The nanobody covered a surface made of an aromatic patch, an acidic strand with its adjoining loop, and the start of a leucine-bearing helix. This surface belonged to a polymerase beta nucleotidyltransferase domain-containing protein from Candidatus Wolfebacteria. All structures, and all gains, losses and unchanged results, were estimated by computation rather than measured.

Target sequence: MDEALIILFGSRAKGTARESSDFDVAVLKDHPIDYFGSEFGDMLRFMSEKFHMPYDRIDLVDLFDASPLLWHEAATHGKLLQGIEGQFVGFKIRAWKRFMGAQKLYRMRFTHLAEKMKTFT

Starting nanobody sequence: QVQLVESGGGLVQAGGSLRLSCAASGRTFSIYKMGWFRQAPGKERESVAAINWSSGDTHYADSVKGRFTISRDNSKNTVYLQMNSLKPEDTAVYYCAAEAKDGGPRRSTRLYWGQGTQVTVSS

Backbone model:
Amino acid sequence: MDEALIILFGSRAKGTARESSDFDVAVLKDHPIDYFGSEFGDMLRFMSEKFHMPYDRIDLVDLFDASPLLWHEAATHGKLLQGIEGQFVGFKIRAWKRFMGAQKLYRMRFTHLAEKMKTFT
Amino acid sequence: QVQLVESGGGLVQAGGSLRLSCAASGRTFSIYKMGWFRQAPGKERESVAAINWSSGDTHYADSVKGRFTISRDNSKNTVYLQMNSLKPEDTAVYYCAAEAKDGGPRRSTRLYWGQGTQVTVSS
């Protein structure tokens, strides 16, 4: 049973890719990808065989500890290649919450700084 | 973007030694691991050795354990592979690889590859 979400994103998912463009593939597991073990090679082989992606043009990125911006990019125009649809919906909701939370924090910092500047003038 | 430059490959007789080097460069990045993969003709690329950048912990493929030694110089963002007691089955293209986080706004962690260096072990 495959416990991962595997998501095509980037230019290929947005329809802006050139023929020579890499395939941007995001992976979300319950653990970080072991790039130096067999897990990475197994995932590349799976994608190459199942989705006919050229092995040397797959750009695989790990979402496990990724920033809200990367989660947002994968969620906004991402296309689920492998995984449970309900988990993908949950991922998109979490990505949106993380992204909005990051924006809210920046807005709060600007407001605080603006109020601080008023008290000095 | 991280760039990796390998050096040190070549032709050597069985039982001989080679030392590979790989330097990481580019814009702001944080290295988590570096290591080496190899690919023989008609075979899939396989992990050979890896080193955790902060702790110095190492890992080796069973086929090279006791013969190869990975080391690092954090100040130069460089990893080394000392290959001793070389065998004809060690013949392959050796690729440096780095698991690194880009310092840009995405802050993505991914695996970066070097161009590869040929190691040929003659009997």

Residues were numbered sequentially along each chain, without an antibody numbering scheme. At the start, side chains from the framework and all three CDR loops surrounded target Phe36, while CDR3 also reached target Tyr35, Phe40, Asp59, Ser67, Leu69 and Glu73. Every swap was made in the binder, and each trial was compared with the best design up to that point, called the parent sequence.

The first trial, p.Thr109Pro, replaced a CDR3 threonine that only grazed target Tyr35 and Asp62. Predicted affinity was essentially unchanged, and the parent sequence was kept. The proline made no stable contact. Binder Ser108 gained a hydrogen bond to the backbone of target Ser67, while binder Arg110 lost its salt bridge to target Asp59, changes that may have offset each other.

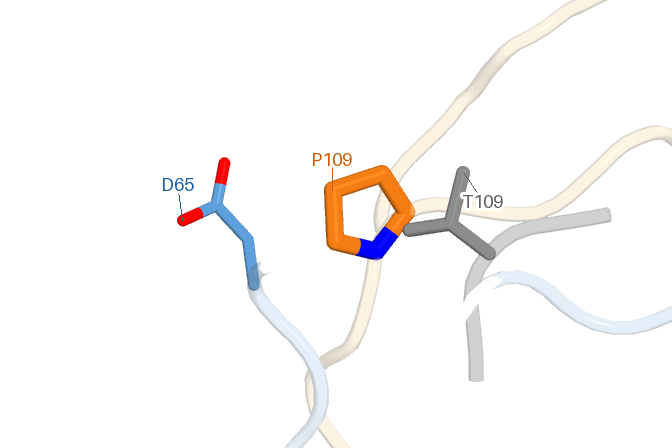
The p.Thr109Pro swap near target Asp65, with the old side chain in gray, the new one in orange and target residues in blue. The close-ups each come from a single predicted structure, whose polar contacts are dashed; a bond that most other predictions lack is treated as absent in the text.

In p.Arg106Leu, the outgoing CDR3 arginine lay against target Leu69, formed a salt bridge with Glu73 and hydrogen-bonded through its backbone to Ser67. The prediction hardly moved, and the swap was dropped. Leucine rested on target Leu69, Leu70 and Glu73, suggesting that the salt bridge was dispensable.

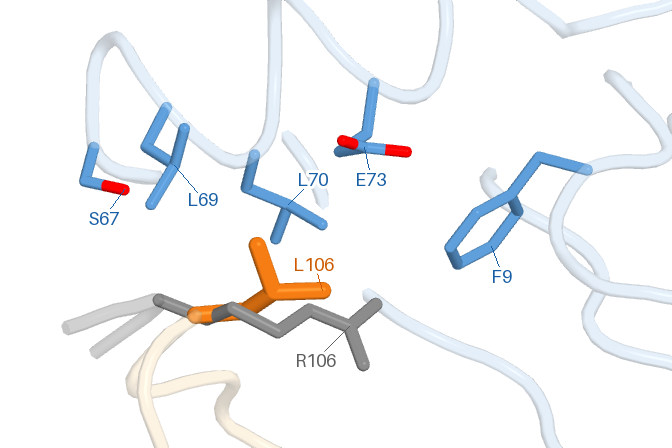
The p.Arg106Leu swap with target Ser67, Leu69, Leu70 and Glu73.

The trial p.Arg107Gly/p.Leu111Ile changed two CDR3 residues: an arginine that brushed target Ser67 and a leucine set against Tyr35, Phe36 and Phe40. Predicted affinity was much higher, and this became the parent sequence. Gly107 made a backbone-to-backbone hydrogen bond with target Ser67, Ile111 contacted Tyr35 and Phe40, and binder Lys101 engaged target Asp65. Glycine may have let the loop settle closer, and isoleucine may have fitted the rings better, but their contributions were not separated.

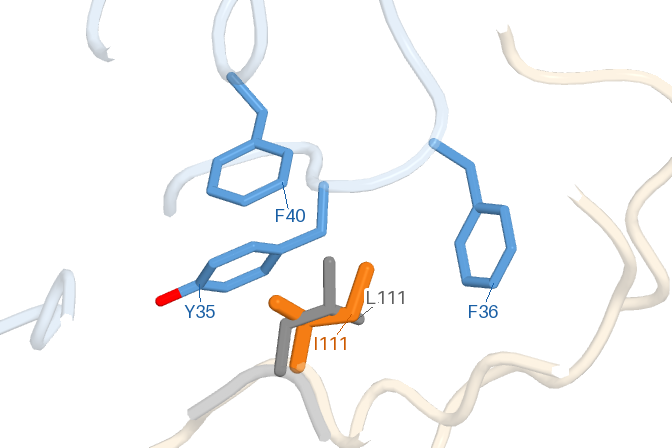
The p.Leu111Ile swap with target Tyr35, Phe36 and Phe40.

In CDR2, p.Ala50Ser added a hydroxyl to a methyl group that touched target Phe36. There was no appreciable predicted change, so alanine stayed. Serine kept the contact, probably because it was nearly as small.

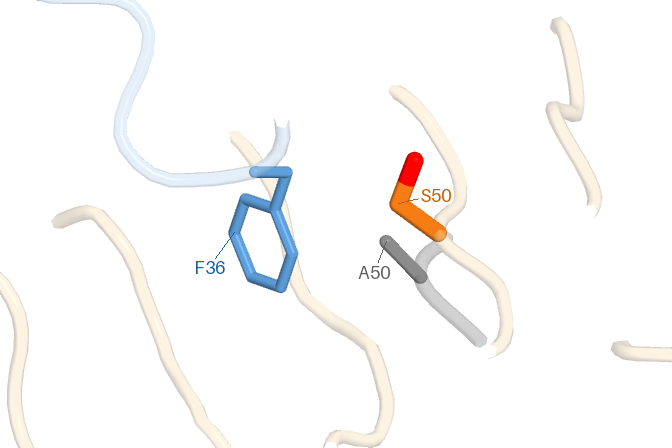
The p.Ala50Ser swap beside target Phe36.

Next, p.Arg106Pro/p.Ser108Gly removed the arginine contacting target Leu69 and Glu73 and a CDR3 serine resting on Ala66. The pair gave a predicted gain and was carried forward. Pro106 met target Leu70, and Gly108 lay lightly against Val61, Asp62, Ala66 and Leu70. Binder Thr109 now formed a backbone-to-backbone hydrogen bond with target Asp62, and binder Arg110 leaned on Val61. CDR3 appeared to have drawn closer to the target strand, although this trial alone could not assign the gain to either swap.

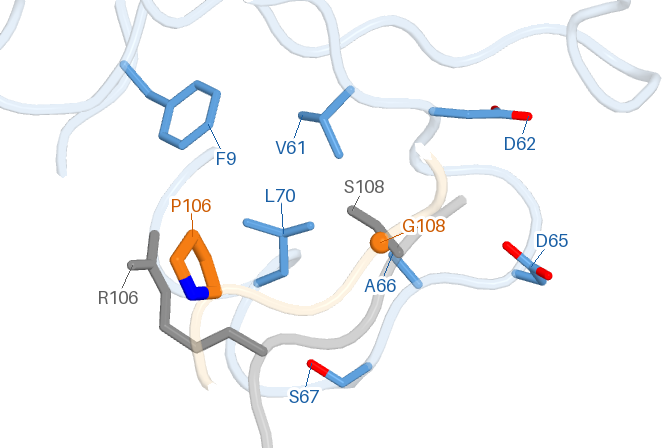
The p.Arg106Pro/p.Ser108Gly swaps with target Val61, Asp62, Ala66, Ser67 and Leu70.

The swap p.Ile111Val took one carbon from the side chain that contacted target Tyr35 and Phe40. A large predicted loss followed, and isoleucine was retained. No reliable binding arrangement emerged, so contacts could not explain the result; valine may have been too short to fill the space between the rings.

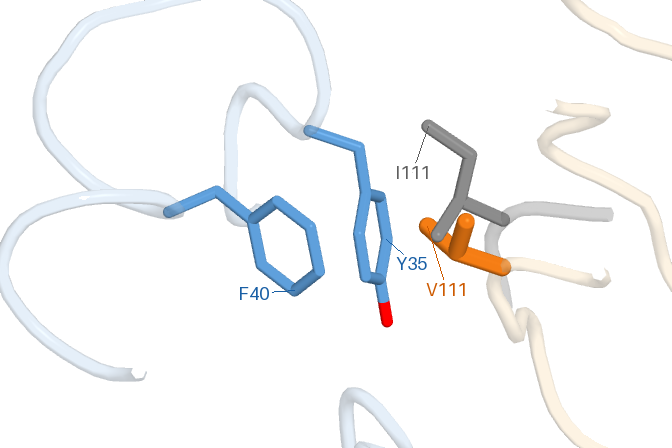
The p.Ile111Val swap with target Tyr35 and Phe40.

With p.Pro106Arg, the proline touching target Leu70 reverted to the original residue. Predicted affinity was higher, making this the parent sequence. Arginine again contacted target Leu69 and paired with Glu73, and the backbone of binder Pro105 regained a hydrogen bond to Ser67. Since leucine had earlier matched arginine, relief from proline's backbone constraint was a likelier reason than charge. This design differed from the one before the proline trial only by p.Ser108Gly, which isolated that swap as a predicted gain.

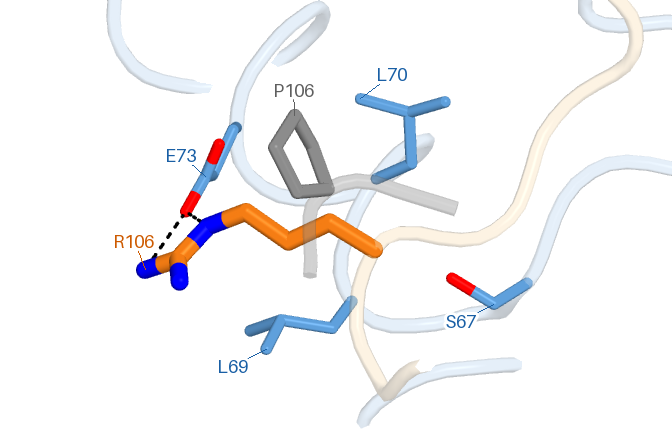
The p.Pro106Arg swap with target Ser67, Leu69, Leu70 and Glu73.

Two basic CDR3 residues changed in p.Lys101Arg/p.Arg110Ser. The lysine lay against target Asp65 and hydrogen-bonded to its backbone, while the arginine paired with Asp59 and touched Val61. The variant had lower predicted affinity and was set aside. Arg101 kept only the hydrogen bond, Ser110 bonded to the backbone of target Leu60, and binder Gly107 lost its bond to Ser67. Losing the salt bridge on the acidic strand was a plausible cause, though neither swap was tested alone.

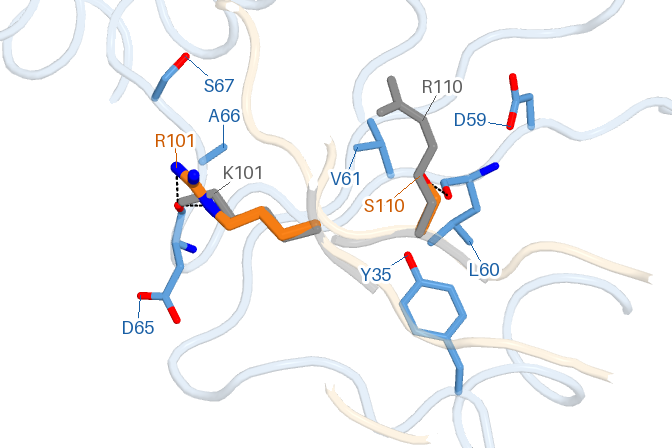
The p.Lys101Arg/p.Arg110Ser swaps with target Asp59, Leu60, Val61 and Asp65.

In CDR1, p.Tyr32Phe/p.Gly35Ser altered a tyrosine hydrogen-bonded to target Asp65 and a glycine in faint contact with Phe36. Predicted affinity was far lower, and the parent sequence stood. The nanobody bound in a different orientation, with Phe32 against target Tyr35 and Phe36, and binder Ser35 without a lasting contact. Either the missing hydroxyl or added bulk beside target Phe36 could have disfavored the earlier arrangement.

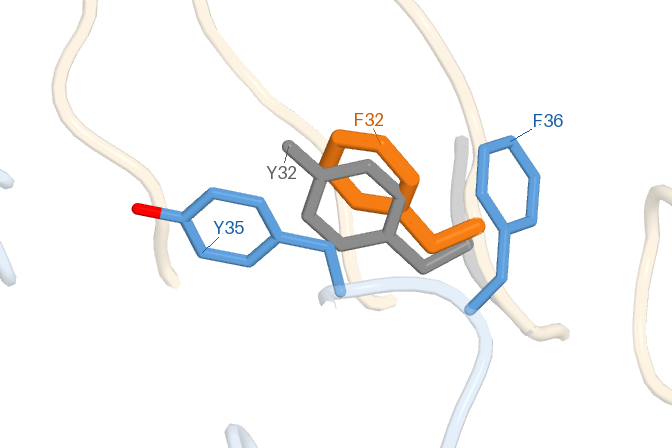
The p.Tyr32Phe swap with target Tyr35 and Phe36, with the old binder laid onto the new pose.

The CDR3 trial p.Ala98Asp/p.Thr109His replaced an alanine at the margin of target Phe36 and a threonine that hydrogen-bonded to Asp65 and, through its backbone, to Tyr35 and Asp62. The result was a large predicted loss, and both swaps were discarded. Asp98 found no stable partner. His109 preserved the backbone bonds, but neither it nor binder Tyr32 bonded to target Asp65. Disruption around Asp65, or an extra negative charge near an acidic surface, may have been responsible.

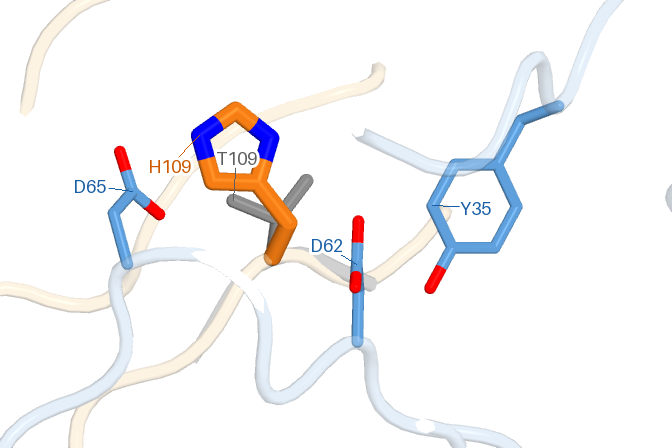
The p.Thr109His swap with target Tyr35, Asp62 and Asp65.

The swap p.Ala50Ile enlarged the CDR2 residue that touched target Phe36. Predicted affinity was lower, so alanine again stayed. Isoleucine still contacted the ring, but two framework interactions disappeared: the hydrogen bond from binder Ser47 to the Phe36 backbone and the salt bridge from binder Glu44 to target Arg45. Given the tolerance for serine, the bulkier side chain probably held the framework away.

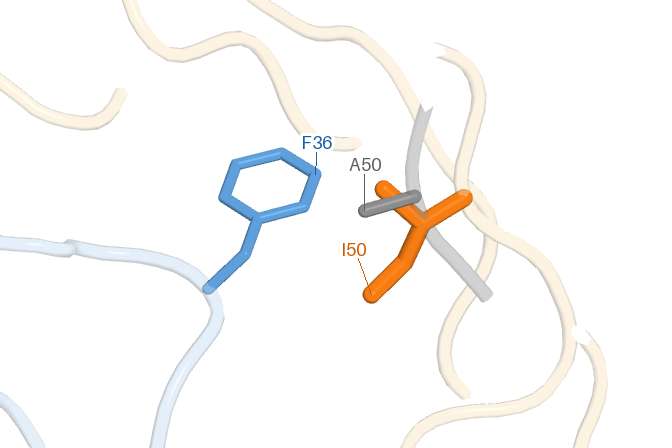
The p.Ala50Ile swap beside target Phe36.

In p.Arg106Gly, the side chain contacting target Leu69 and Glu73 was removed altogether. Predicted affinity remained about level, and the parent sequence was unchanged. Glycine only skimmed target Ser67, Leu69 and Leu70. Its parity with arginine supported the inference that backbone freedom mattered more here than side-chain contacts.

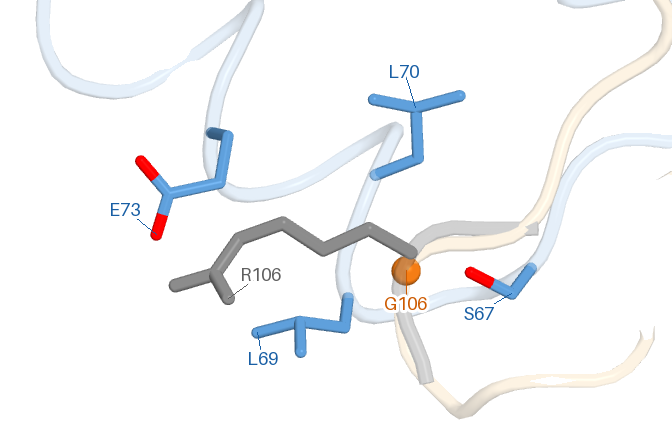
The p.Arg106Gly swap with target Ser67, Leu69, Leu70 and Glu73.

The trial p.Gly108Phe/p.Ile111Phe introduced aromatic rings in place of the glycine near target Val61, Asp62, Ala66 and Leu70 and the isoleucine against Tyr35 and Phe40. It produced a large predicted loss and was not adopted. The model gave no dependable complex from which to read contacts, but crowding at either site was possible.

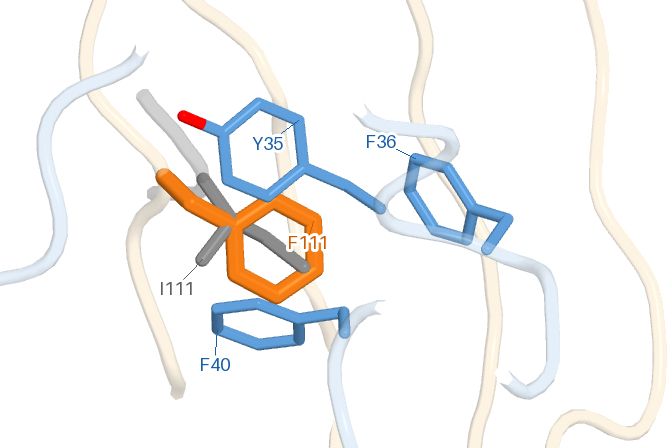
The p.Ile111Phe swap with target Tyr35, Phe36 and Phe40.

On its own, p.Gly108Phe replaced the same lightly touching glycine. Predicted affinity was much lower, and glycine was kept. The ring contacted target Val61, Ala66 and Leu70, but binder Thr109 lost its backbone bond to Asp62 and binder Arg110 left Val61. The side chain apparently wedged CDR3 off the strand, outweighing its added hydrophobic contact. This swap could therefore account for the preceding loss, leaving the effect of Phe111 unknown.

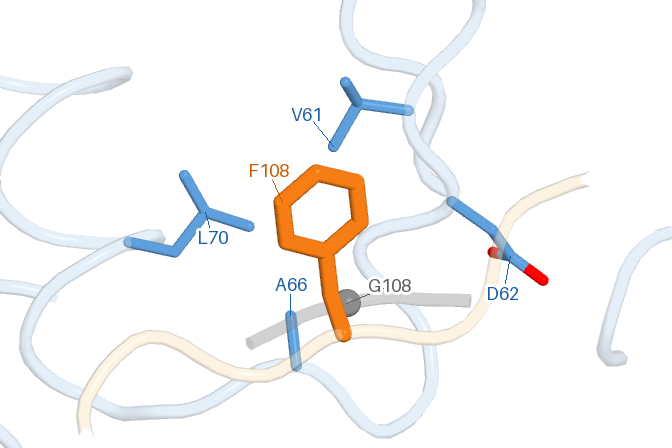
The p.Gly108Phe swap with target Val61, Asp62, Ala66 and Leu70.

The swaps p.Arg110Thr/p.Ile111Leu changed the arginine contacting target Asp59 and Val61 and the isoleucine contacting Tyr35 and Phe40. Together they caused a large predicted loss and were left behind. Thr110 touched target Val61 and bonded to the Leu60 backbone but could not supply the salt bridge. Leu111 met all three aromatic residues, while binder Tyr32 and Lys101 lost contacts with target Asp65. The missing charge, the altered branching or both may have shifted the loop.

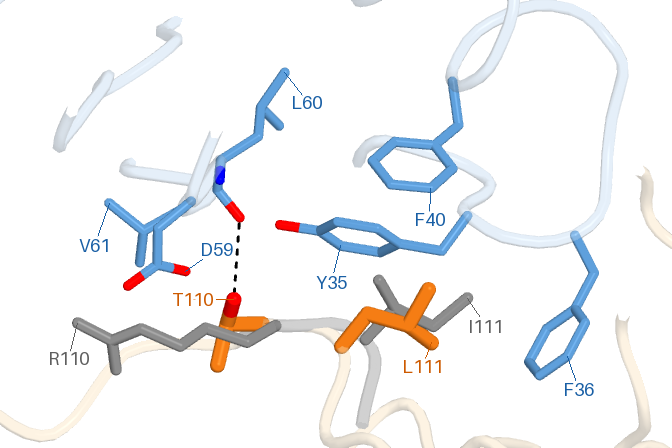
The p.Arg110Thr/p.Ile111Leu swaps with target Tyr35, Phe36, Phe40, Asp59, Leu60 and Val61.

In p.Pro105Arg/p.Gly108Ala, the outgoing residues were a CDR3 proline whose backbone bonded to target Ser67 and the glycine beside Ala66. Predicted affinity was lower, and the parent sequence was retained. Arg105 kept the bond and reached target Leu69, while Ala108 rested on Ala66. These contacts did not explain the loss. A penalty for even a methyl at position 108 would fit the serine and phenylalanine results, but the proline swap may also have contributed.

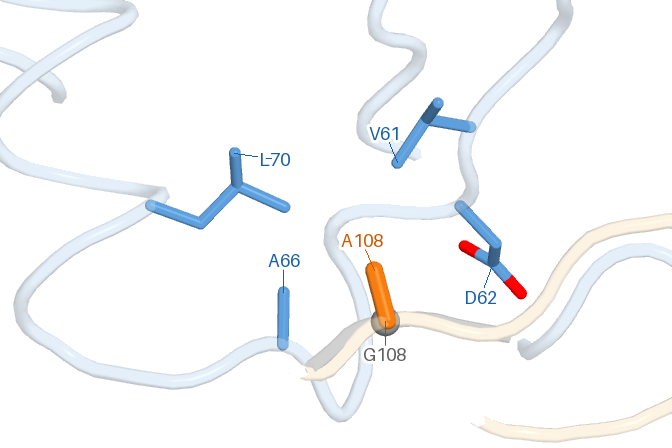
The p.Gly108Ala swap with target Val61, Asp62, Ala66 and Leu70.

The best design overall carried p.Arg107Gly/p.Ser108Gly/p.Leu111Ile. Its interface was modelled with confidence, and its predicted affinity was much higher than that of the starting nanobody.

Final nanobody sequence: QVQLVESGGGLVQAGGSLRLSCAASGRTFSIYKMGWFRQAPGKERESVAAINWSSGDTHYADSVKGRFTISRDNSKNTVYLQMNSLKPEDTAVYYCAAEAKDGGPRGGTRIYWGQGTQVTVSS

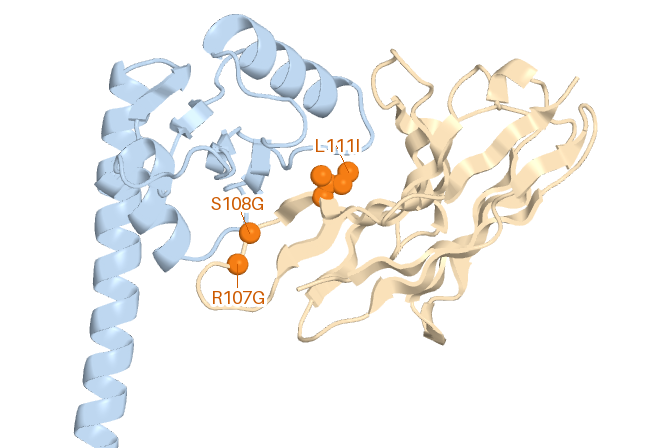
The final complex, with the target in pale blue, the binder in pale orange and side chains differing from the start as orange spheres.

The predictions favored a close fit around the target's aromatic patch. Binder Lys33, Phe37, Ala50 and Ala97 enclosed target Phe36, with a small alanine or serine preferred at position 50. Isoleucine at 111 best served target Tyr35 and Phe40, and valine was a poor substitute. They also favored a CDR3 backbone lying close enough to hydrogen-bond with target Ser67 and Asp62, with glycine at 107 and, on firmer evidence, at 108.

Along the acidic stretch, the preferred designs kept binder Arg110 opposite target Asp59, and binder Tyr32, Lys101 and Thr109 around target Asp65, although these were replaced only in paired swaps once that network had formed. Position 106 accepted arginine, leucine or glycine, so its salt bridge to target Glu73 appeared optional. The predictions disfavored proline at 106, a shorter side chain at 111, and bulk at 50 or 108, where added hydrophobic surface came at the expense of neighboring hydrogen bonds.